# Side-chain replacements in a nanobody against ribosome-binding factor A

The target is ribosome-binding factor A from Eggerthellaceae: MKKTNRKVDEQAKVEISNILMFEVSDPRLQFVTITGCKVSFDRAYAEVFYTTTPDNYADAEIALGKAKGHIRSVMARNLDWKKAPELRFRLDETIDNAVRIENQIESERERFGYDSEESEEGEL

The starting nanobody, numbered sequentially along its chain, is: EVQLVESGGGLVQPGGSLRLSCAASGRIVRPLQEAWYRQAPGKGRELVAGIVLQEQTKYADSVKGRFTISRDNAKNTLYLQMNSLRPEDTAVYYCVAILLVPLPDDPSDFTTEIYWGQGTLVTVSS

Predicted starting complex, target first:
Amino acid sequence: MKKTNRKVDEQAKVEISNILMFEVSDPRLQFVTITGCKVSFDRAYAEVFYTTTPDNYADAEIALGKAKGHIRSVMARNLDWKKAPELRFRLDETIDNAVRIENQIESERERFGYDSEESEEGEL
Amino acid sequence: EVQLVESGGGLVQPGGSLRLSCAASGRIVRPLQEAWYRQAPGKGRELVAGIVLQEQTKYADSVKGRFTISRDNAKNTLYLQMNSLRPEDTAVYYCVAILLVPLPDDPSDFTTEIYWGQGTLVTVSS
């Protein structure tokens, strides 16, 4: 996979987090946490990873879709970038996948009596 | 099962200082976002300061340069140092945390939960 510029990615992550925290009034976005960002080399696109509480997944997706034009405009202005990337919000699947995998391993352990060492090592 | 308990509120004169504490108890895998909100009488709750992923601090414009949010990881405690207090800072201050926590019936499994403290009153008055 092509590596991105870590400084640009970090700038985008920090700025989008600030915008969500202080510049957007939609209550569905109040508790959305930006966990990562990958800005394409030409800055045409940015993948923006987020998480929220499970009961807010559907609402957050809708709210982010409605807010991304505004977020994009504020972001480009504040970062003094020539080009505002198209924002693609994605639920952070690394957290969700870890939760699903741990849940499935625990279920198998209950039925078959496995050791639990995989769950402890999975946290690191 | 996580509980957040605020303390440190009180009556203080304008120009004074207070430090609020929010002690977290219970099993926490990872803090995702932690914040202080405040609610003045007859007004909505507003964000004052936050920490995102234990690395990024953010402040409302009305408190920048006067308030400092911080965290003591050993004590699992969030702080708000409030300096140069003004009457308009009078409010009930709430801590909130968005935390990755173990499931109650399956501690090898995790979820994201929001926890609020009960609030602590800060009164800034002559």

All structures and effects on binding described here are computed estimates, presumably reasonable but not measured.

## Val52 to Gln and Ser108 to Lys

Replacing the binder's Val52 with Gln and Ser108 with Lys gives a mutant that ranks lower than the starting design, which remains the running best. Val52, in CDR2, rests against the target's Met21, while Ser108, in CDR3, has no consistent partner. The mutant cannot be placed reliably on the target. A polar amide may suit methionine poorly, but the two replacements are not tested separately.

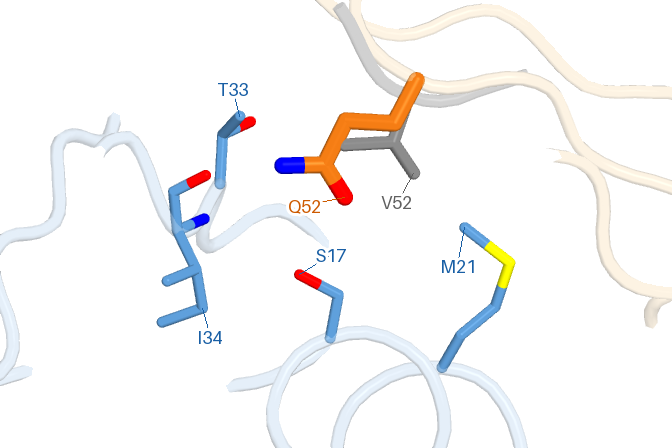
Val52 to Gln near target Ser17, Met21 and Thr33, with the old side chain gray, the new one orange and target residues blue. These views use one predicted model apiece and draw its polar contacts as dashes; a bond that most other predictions lack is treated as absent in the text.

## Gln33 to Ser and Gln56 to Tyr

With Gln33 changed to Ser and Gln56 to Tyr, computed binding goes down sharply. Gln33, in CDR1, lies against the target's Met21 and hydrogen bonds to its Thr33; Gln56, in CDR2, meets target Val14. The new contacts are uncertain. Serine may be too short to do both jobs of Gln33, or tyrosine too bulky beside Val14.

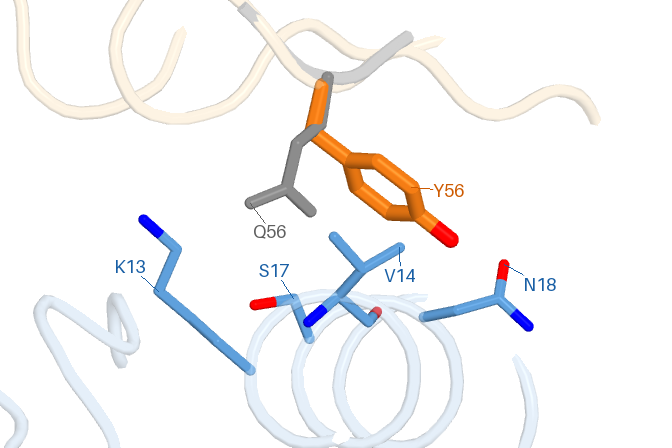
Gln56 to Tyr beside target Lys13, Val14, Ser17 and Asn18.

## Val52 to Trp

The Val52 to Trp mutant is predicted to bind far worse. Valine's contact with target Met21 gives way to an ill-defined complex. The large indole probably does not fit, and together with the glutamine mutant this suggests a site for a small, nonpolar side chain.

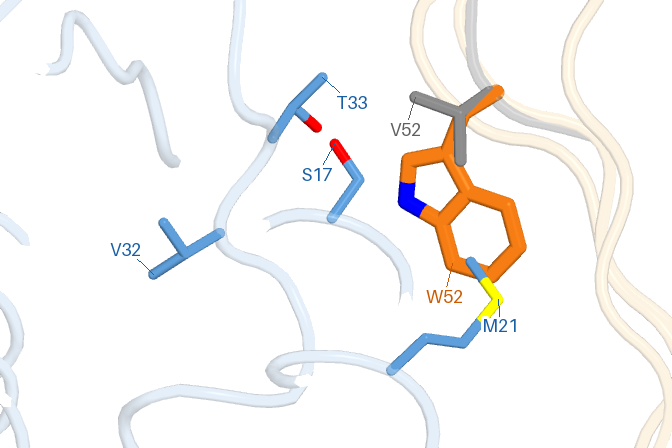
Val52 to Trp near target Ser17, Met21, Val32 and Thr33.

## Gln33 to Met

Changing Gln33 to Met alone makes predicted affinity much lower, and no dependable binding geometry emerges. Methionine has roughly glutamine's reach but lacks the amide that bonds to target Thr33. The position therefore seems to need polarity as well as length, which also fits the serine mutant.

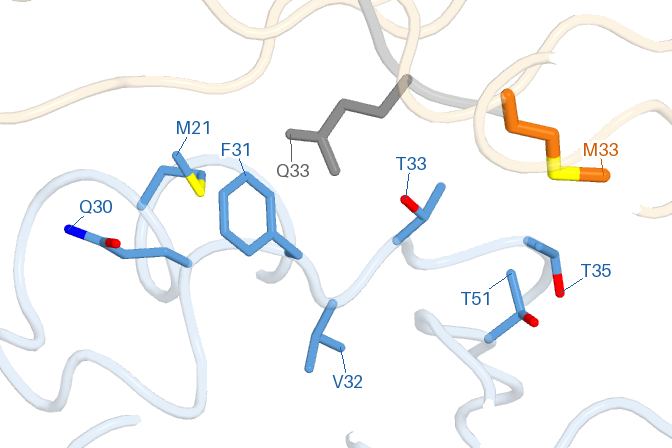
Gln33 to Met among target Met21, Gln30, Phe31 and Thr33.

## Glu55 to Thr and Tyr59 to Pro

Glu55 to Thr with Tyr59 to Pro ranks lower. Both original CDR2 residues are peripheral, Glu55 grazing target Lys13 and Tyr59 grazing target Phe22, and the mutant's placement is uncertain. Proline could disturb the binder's backbone, though either replacement may be responsible.

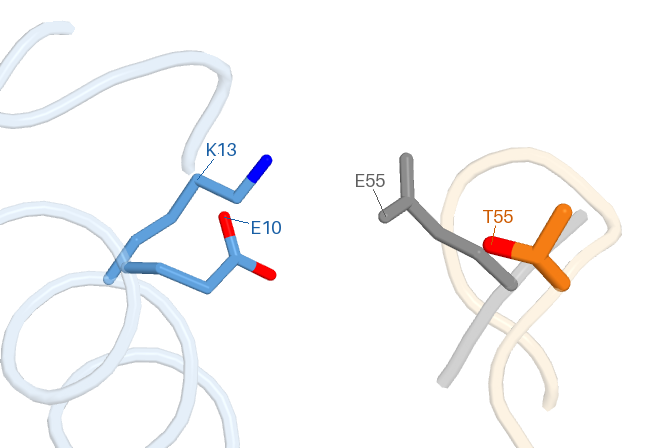
Glu55 to Thr near target Glu10 and Lys13.

## Tyr59 to Trp and Glu113 to Arg

Computed binding is about unchanged by Tyr59 to Trp with Glu113 to Arg, and neither is kept. Like the residues they replace, Trp59 only brushes target Phe22, and Arg113, in CDR3, only brushes target Thr53. Such marginal contact may explain the tolerance. The binder's Lys58 loses its hydrogen bond to the backbone of target Val14, at no evident net cost.

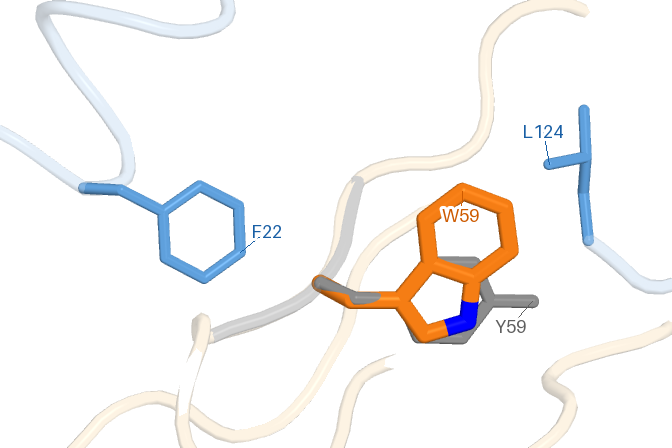
Tyr59 to Trp with target Phe22 and Leu124.

## Tyr59 to Lys and Asp109 to Glu

The mutant combining Tyr59 to Lys and Asp109 to Glu ranks far lower and has no reliable position on the target. Tyr59 hardly reaches target Phe22, and Asp109, in CDR3, hardly reaches target Asn103, so the contacts do not explain the loss.

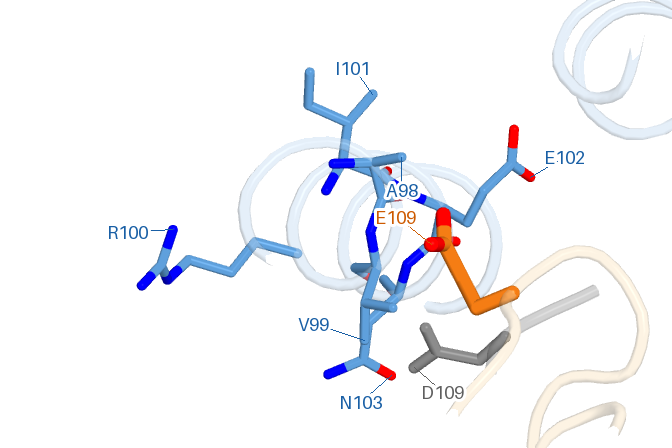
Asp109 to Glu near target Val99, Arg100 and Asn103.

## Leu32 to Ile and Asp109 to Glu

Predicted affinity is much lower when Leu32 to Ile accompanies Asp109 to Glu. Leu32, in CDR1, makes only glancing contact with target Thr33 and Thr51, and the new contacts cannot be assigned. Glu109 is shared with the previous mutant, which casts suspicion on it without isolating its effect.

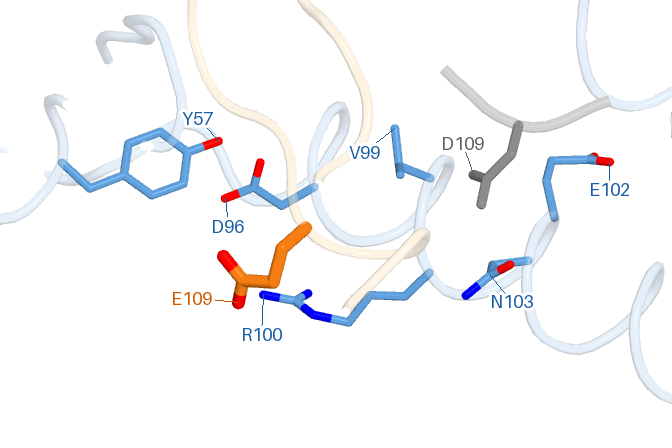
Asp109 to Glu with target Asp96, Val99, Arg100 and Asn103.

## Leu32 to Phe

On its own, Leu32 to Phe sends computed binding steeply down, leaving the complex poorly defined. Leucine's light contact with target Thr33 and Thr51 hardly accounts for this. Perhaps the rigid ring crowds the interface or the binder's own loops.

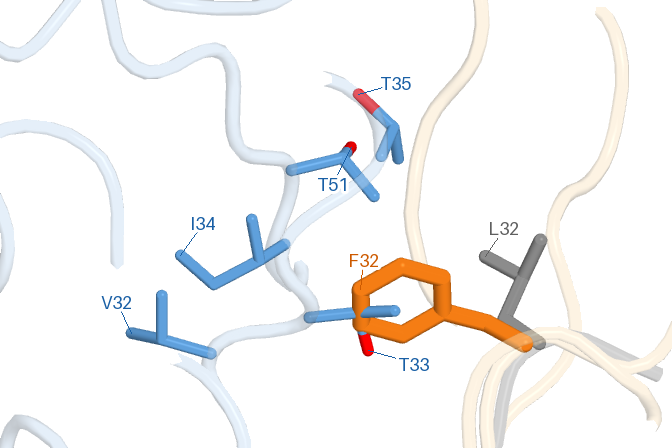
Leu32 to Phe near target Thr33, Thr35 and Thr51.

## Glu55 to Asn

The single replacement Glu55 to Asn is predicted to bind far worse, with no trustworthy arrangement of the chains. Asparagine, like threonine earlier, removes a negative charge near target Lys13. Lost attraction is plausible, although the original contact is slight.

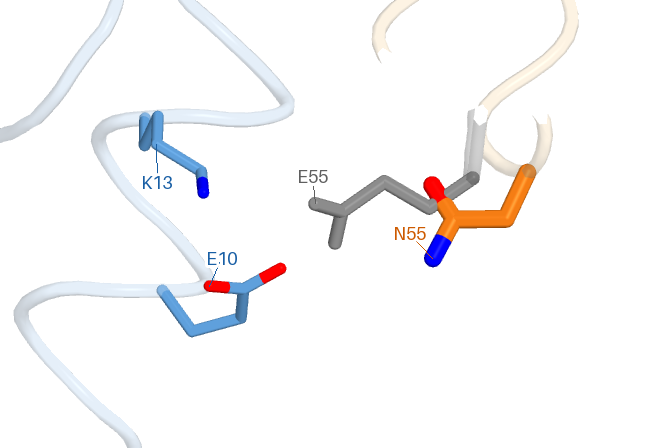
Glu55 to Asn near target Glu10 and Lys13.

## Leu32 to His and Phe110 to Arg

Leu32 to His with Phe110 to Arg ranks far lower. Phe110, in CDR3, leans on target Val99, whereas the new residues have no dependable contacts. Losing that nonpolar contact may matter, but histidine also puts a ring at position 32, where phenylalanine alone fares badly.

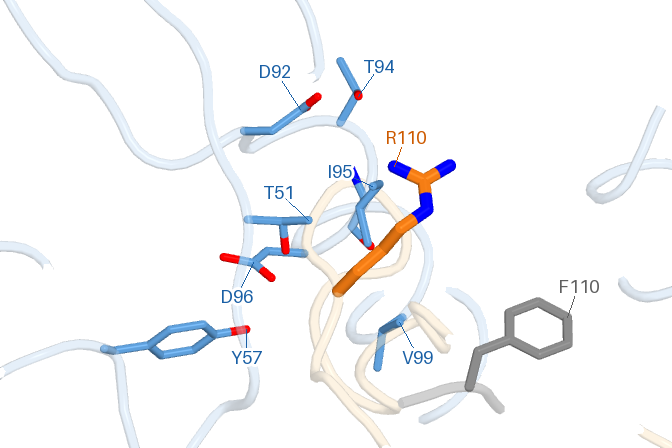
Phe110 to Arg near target Ile95, Asp96 and Val99.

## Asp109 to Lys and Phe110 to Lys

When Asp109 and Phe110 both become Lys, computed binding goes up, and this mutant becomes the running best. The old contacts with target Asn103 and Val99 give way to contacts with its Asn97: Lys109 lies against it, and Lys110 forms a backbone-to-backbone hydrogen bond with it. The binder's Leu100 also gains contact with target Ile95.

A backbone bond needs no particular side chain, so the benefit may come from a different fit between CDR3 and this target segment. Neither lysine can be credited alone.

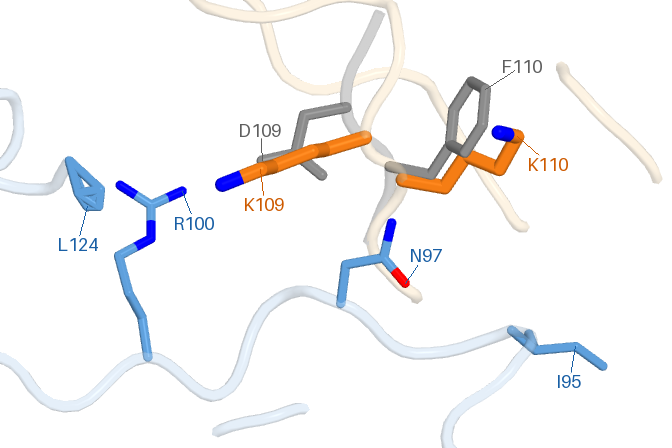
Asp109 to Lys and Phe110 to Lys with target Ile95, Asn97 and Arg100.

## Leu32 to Met and Glu55 to Lys

Adding Leu32 to Met and Glu55 to Lys makes predicted affinity much lower than that of the new running best. In that design, Glu55 forms a salt bridge with target Lys13, despite lying near target Glu10. The mutant's geometry is unreliable, but Lys55 would be expected to repel Lys13. Methionine at the apparently sensitive position 32 may also contribute.

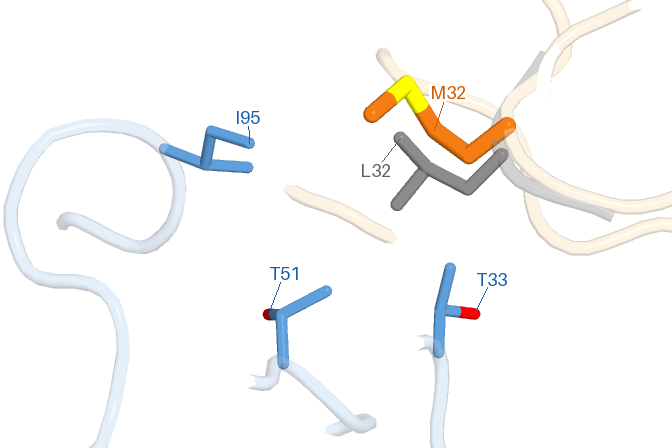
Leu32 to Met near target Thr33, Thr51 and Ile95.

## Ile98 to Phe and Thr112 to Leu

The CDR3 mutant carrying Ile98 to Phe and Thr112 to Leu is predicted to bind far worse. Ile98 sits against target Phe31, and Thr112 against target Thr52 and Thr53. Both replacements add bulk where contact already exists, so crowding is a reasonable inference, though the new side chains cannot be located with confidence.

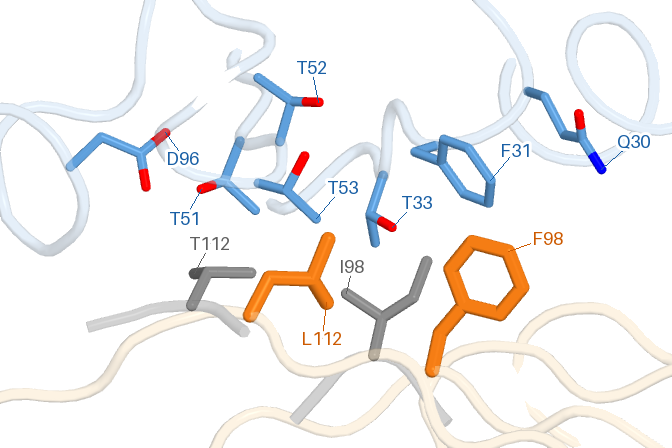
Ile98 to Phe and Thr112 to Leu near target Phe31, Thr52, Thr53 and Asp96.

## Gln56 to Ile

Gln56 to Ile ranks higher and joins the two lysines in the running best. Isoleucine keeps the contact with Val14, on a target helix, but presents a wholly nonpolar side chain that probably matches valine better than an amide does. Changes in CDR3 may also help: Leu103 now meets target Ala98, and Thr111 hydrogen bonds to target Asp96.

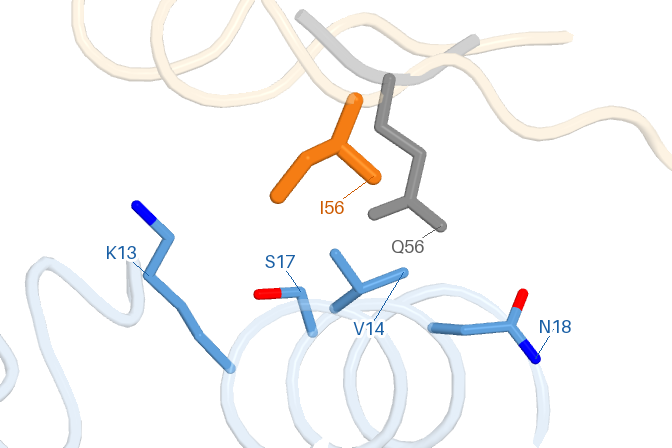
Gln56 to Ile beside target Lys13, Val14, Ser17 and Asn18.

## Leu103 to Tyr and Thr111 to Phe

Predicted affinity stays about level with Leu103 to Tyr and Thr111 to Phe, so the running best is retained. Tyr103 only skims target Asn97 and Ala98, and Phe111 grazes target Asp96 without threonine's hydrogen bond. Hydrogen bonds from the binder's Gln33 and Lys110 to the target backbone at Val32 and Ala98 also disappear. These interactions seem dispensable, or their loss is somehow offset.

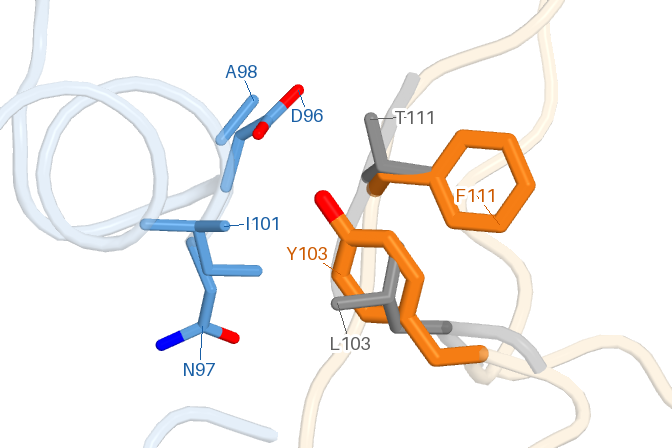
Leu103 to Tyr and Thr111 to Phe near target Asp96, Asn97 and Ala98.

## Lys58 to Leu

With Lys58 to Leu, computed binding goes up greatly, and the replacement is kept. In CDR2, lysine lies across target Asn18, Met21 and Phe22. Leucine settles against target Ser17, Asn18 and Met21, while the binder's Ala60 takes up contact with Phe22. Leucine presumably covers this partly hydrophobic helix face without the cost of shielding a charge from water. The gain comes even though the binder's Gln33 loses its bond to the backbone of target Val32.

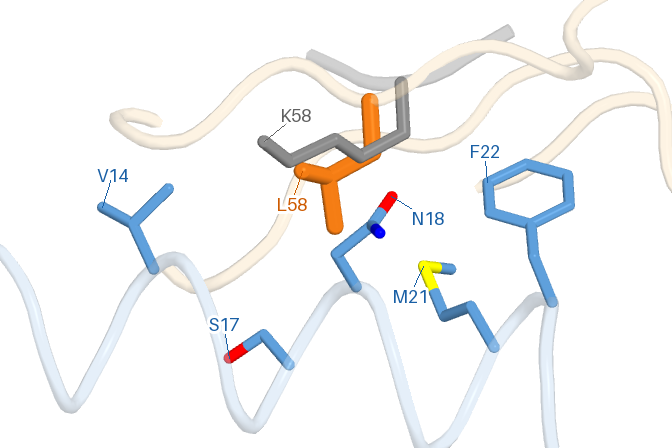
Lys58 to Leu with target Ser17, Asn18, Met21 and Phe22.

## What the target wants from a binder

The best design overall carries Gln56 to Ile, Lys58 to Leu, Asp109 to Lys and Phe110 to Lys, and ranks far higher than the start: EVQLVESGGGLVQPGGSLRLSCAASGRIVRPLQEAWYRQAPGKGRELVAGIVLQEITLYADSVKGRFTISRDNAKNTLYLQMNSLRPEDTAVYYCVAILLVPLPDDPSKKTTEIYWGQGTLVTVSS

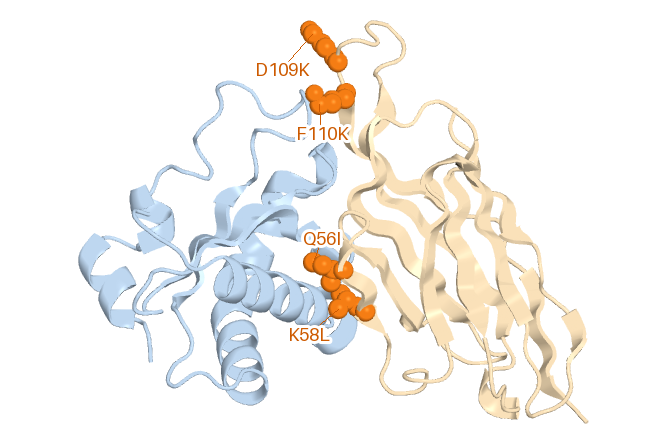
The final complex, with the target pale blue, the binder pale orange and side chains that differ from the start as orange spheres.

The predictions favor nonpolar cover for the target helix bearing Val14, Met21 and Phe22, supplied by the binder's Leu47, Ile56, Leu58 and Ala60. Target Phe31 anchors another hydrophobic patch, met by binder Val96, Ile98, Ile114 and Trp116. Polar groups belong where they have partners: binder Gln33 with target Thr33, Tyr37 with target Gln30, and Thr112 with target Asp96. In CDR3, lysines at 109 and 110 are favored as a pair beside target Asn97.

The predictions argue against a bulky ring at binder position 32 or 52, losing the amide of Gln33, or removing the negative charge of Glu55. Enlarging positions 98 and 112 together is also disfavored. Added hydrophobicity is predicted to help where a moderately sized aliphatic side chain replaces a polar one already lying on nonpolar target surface.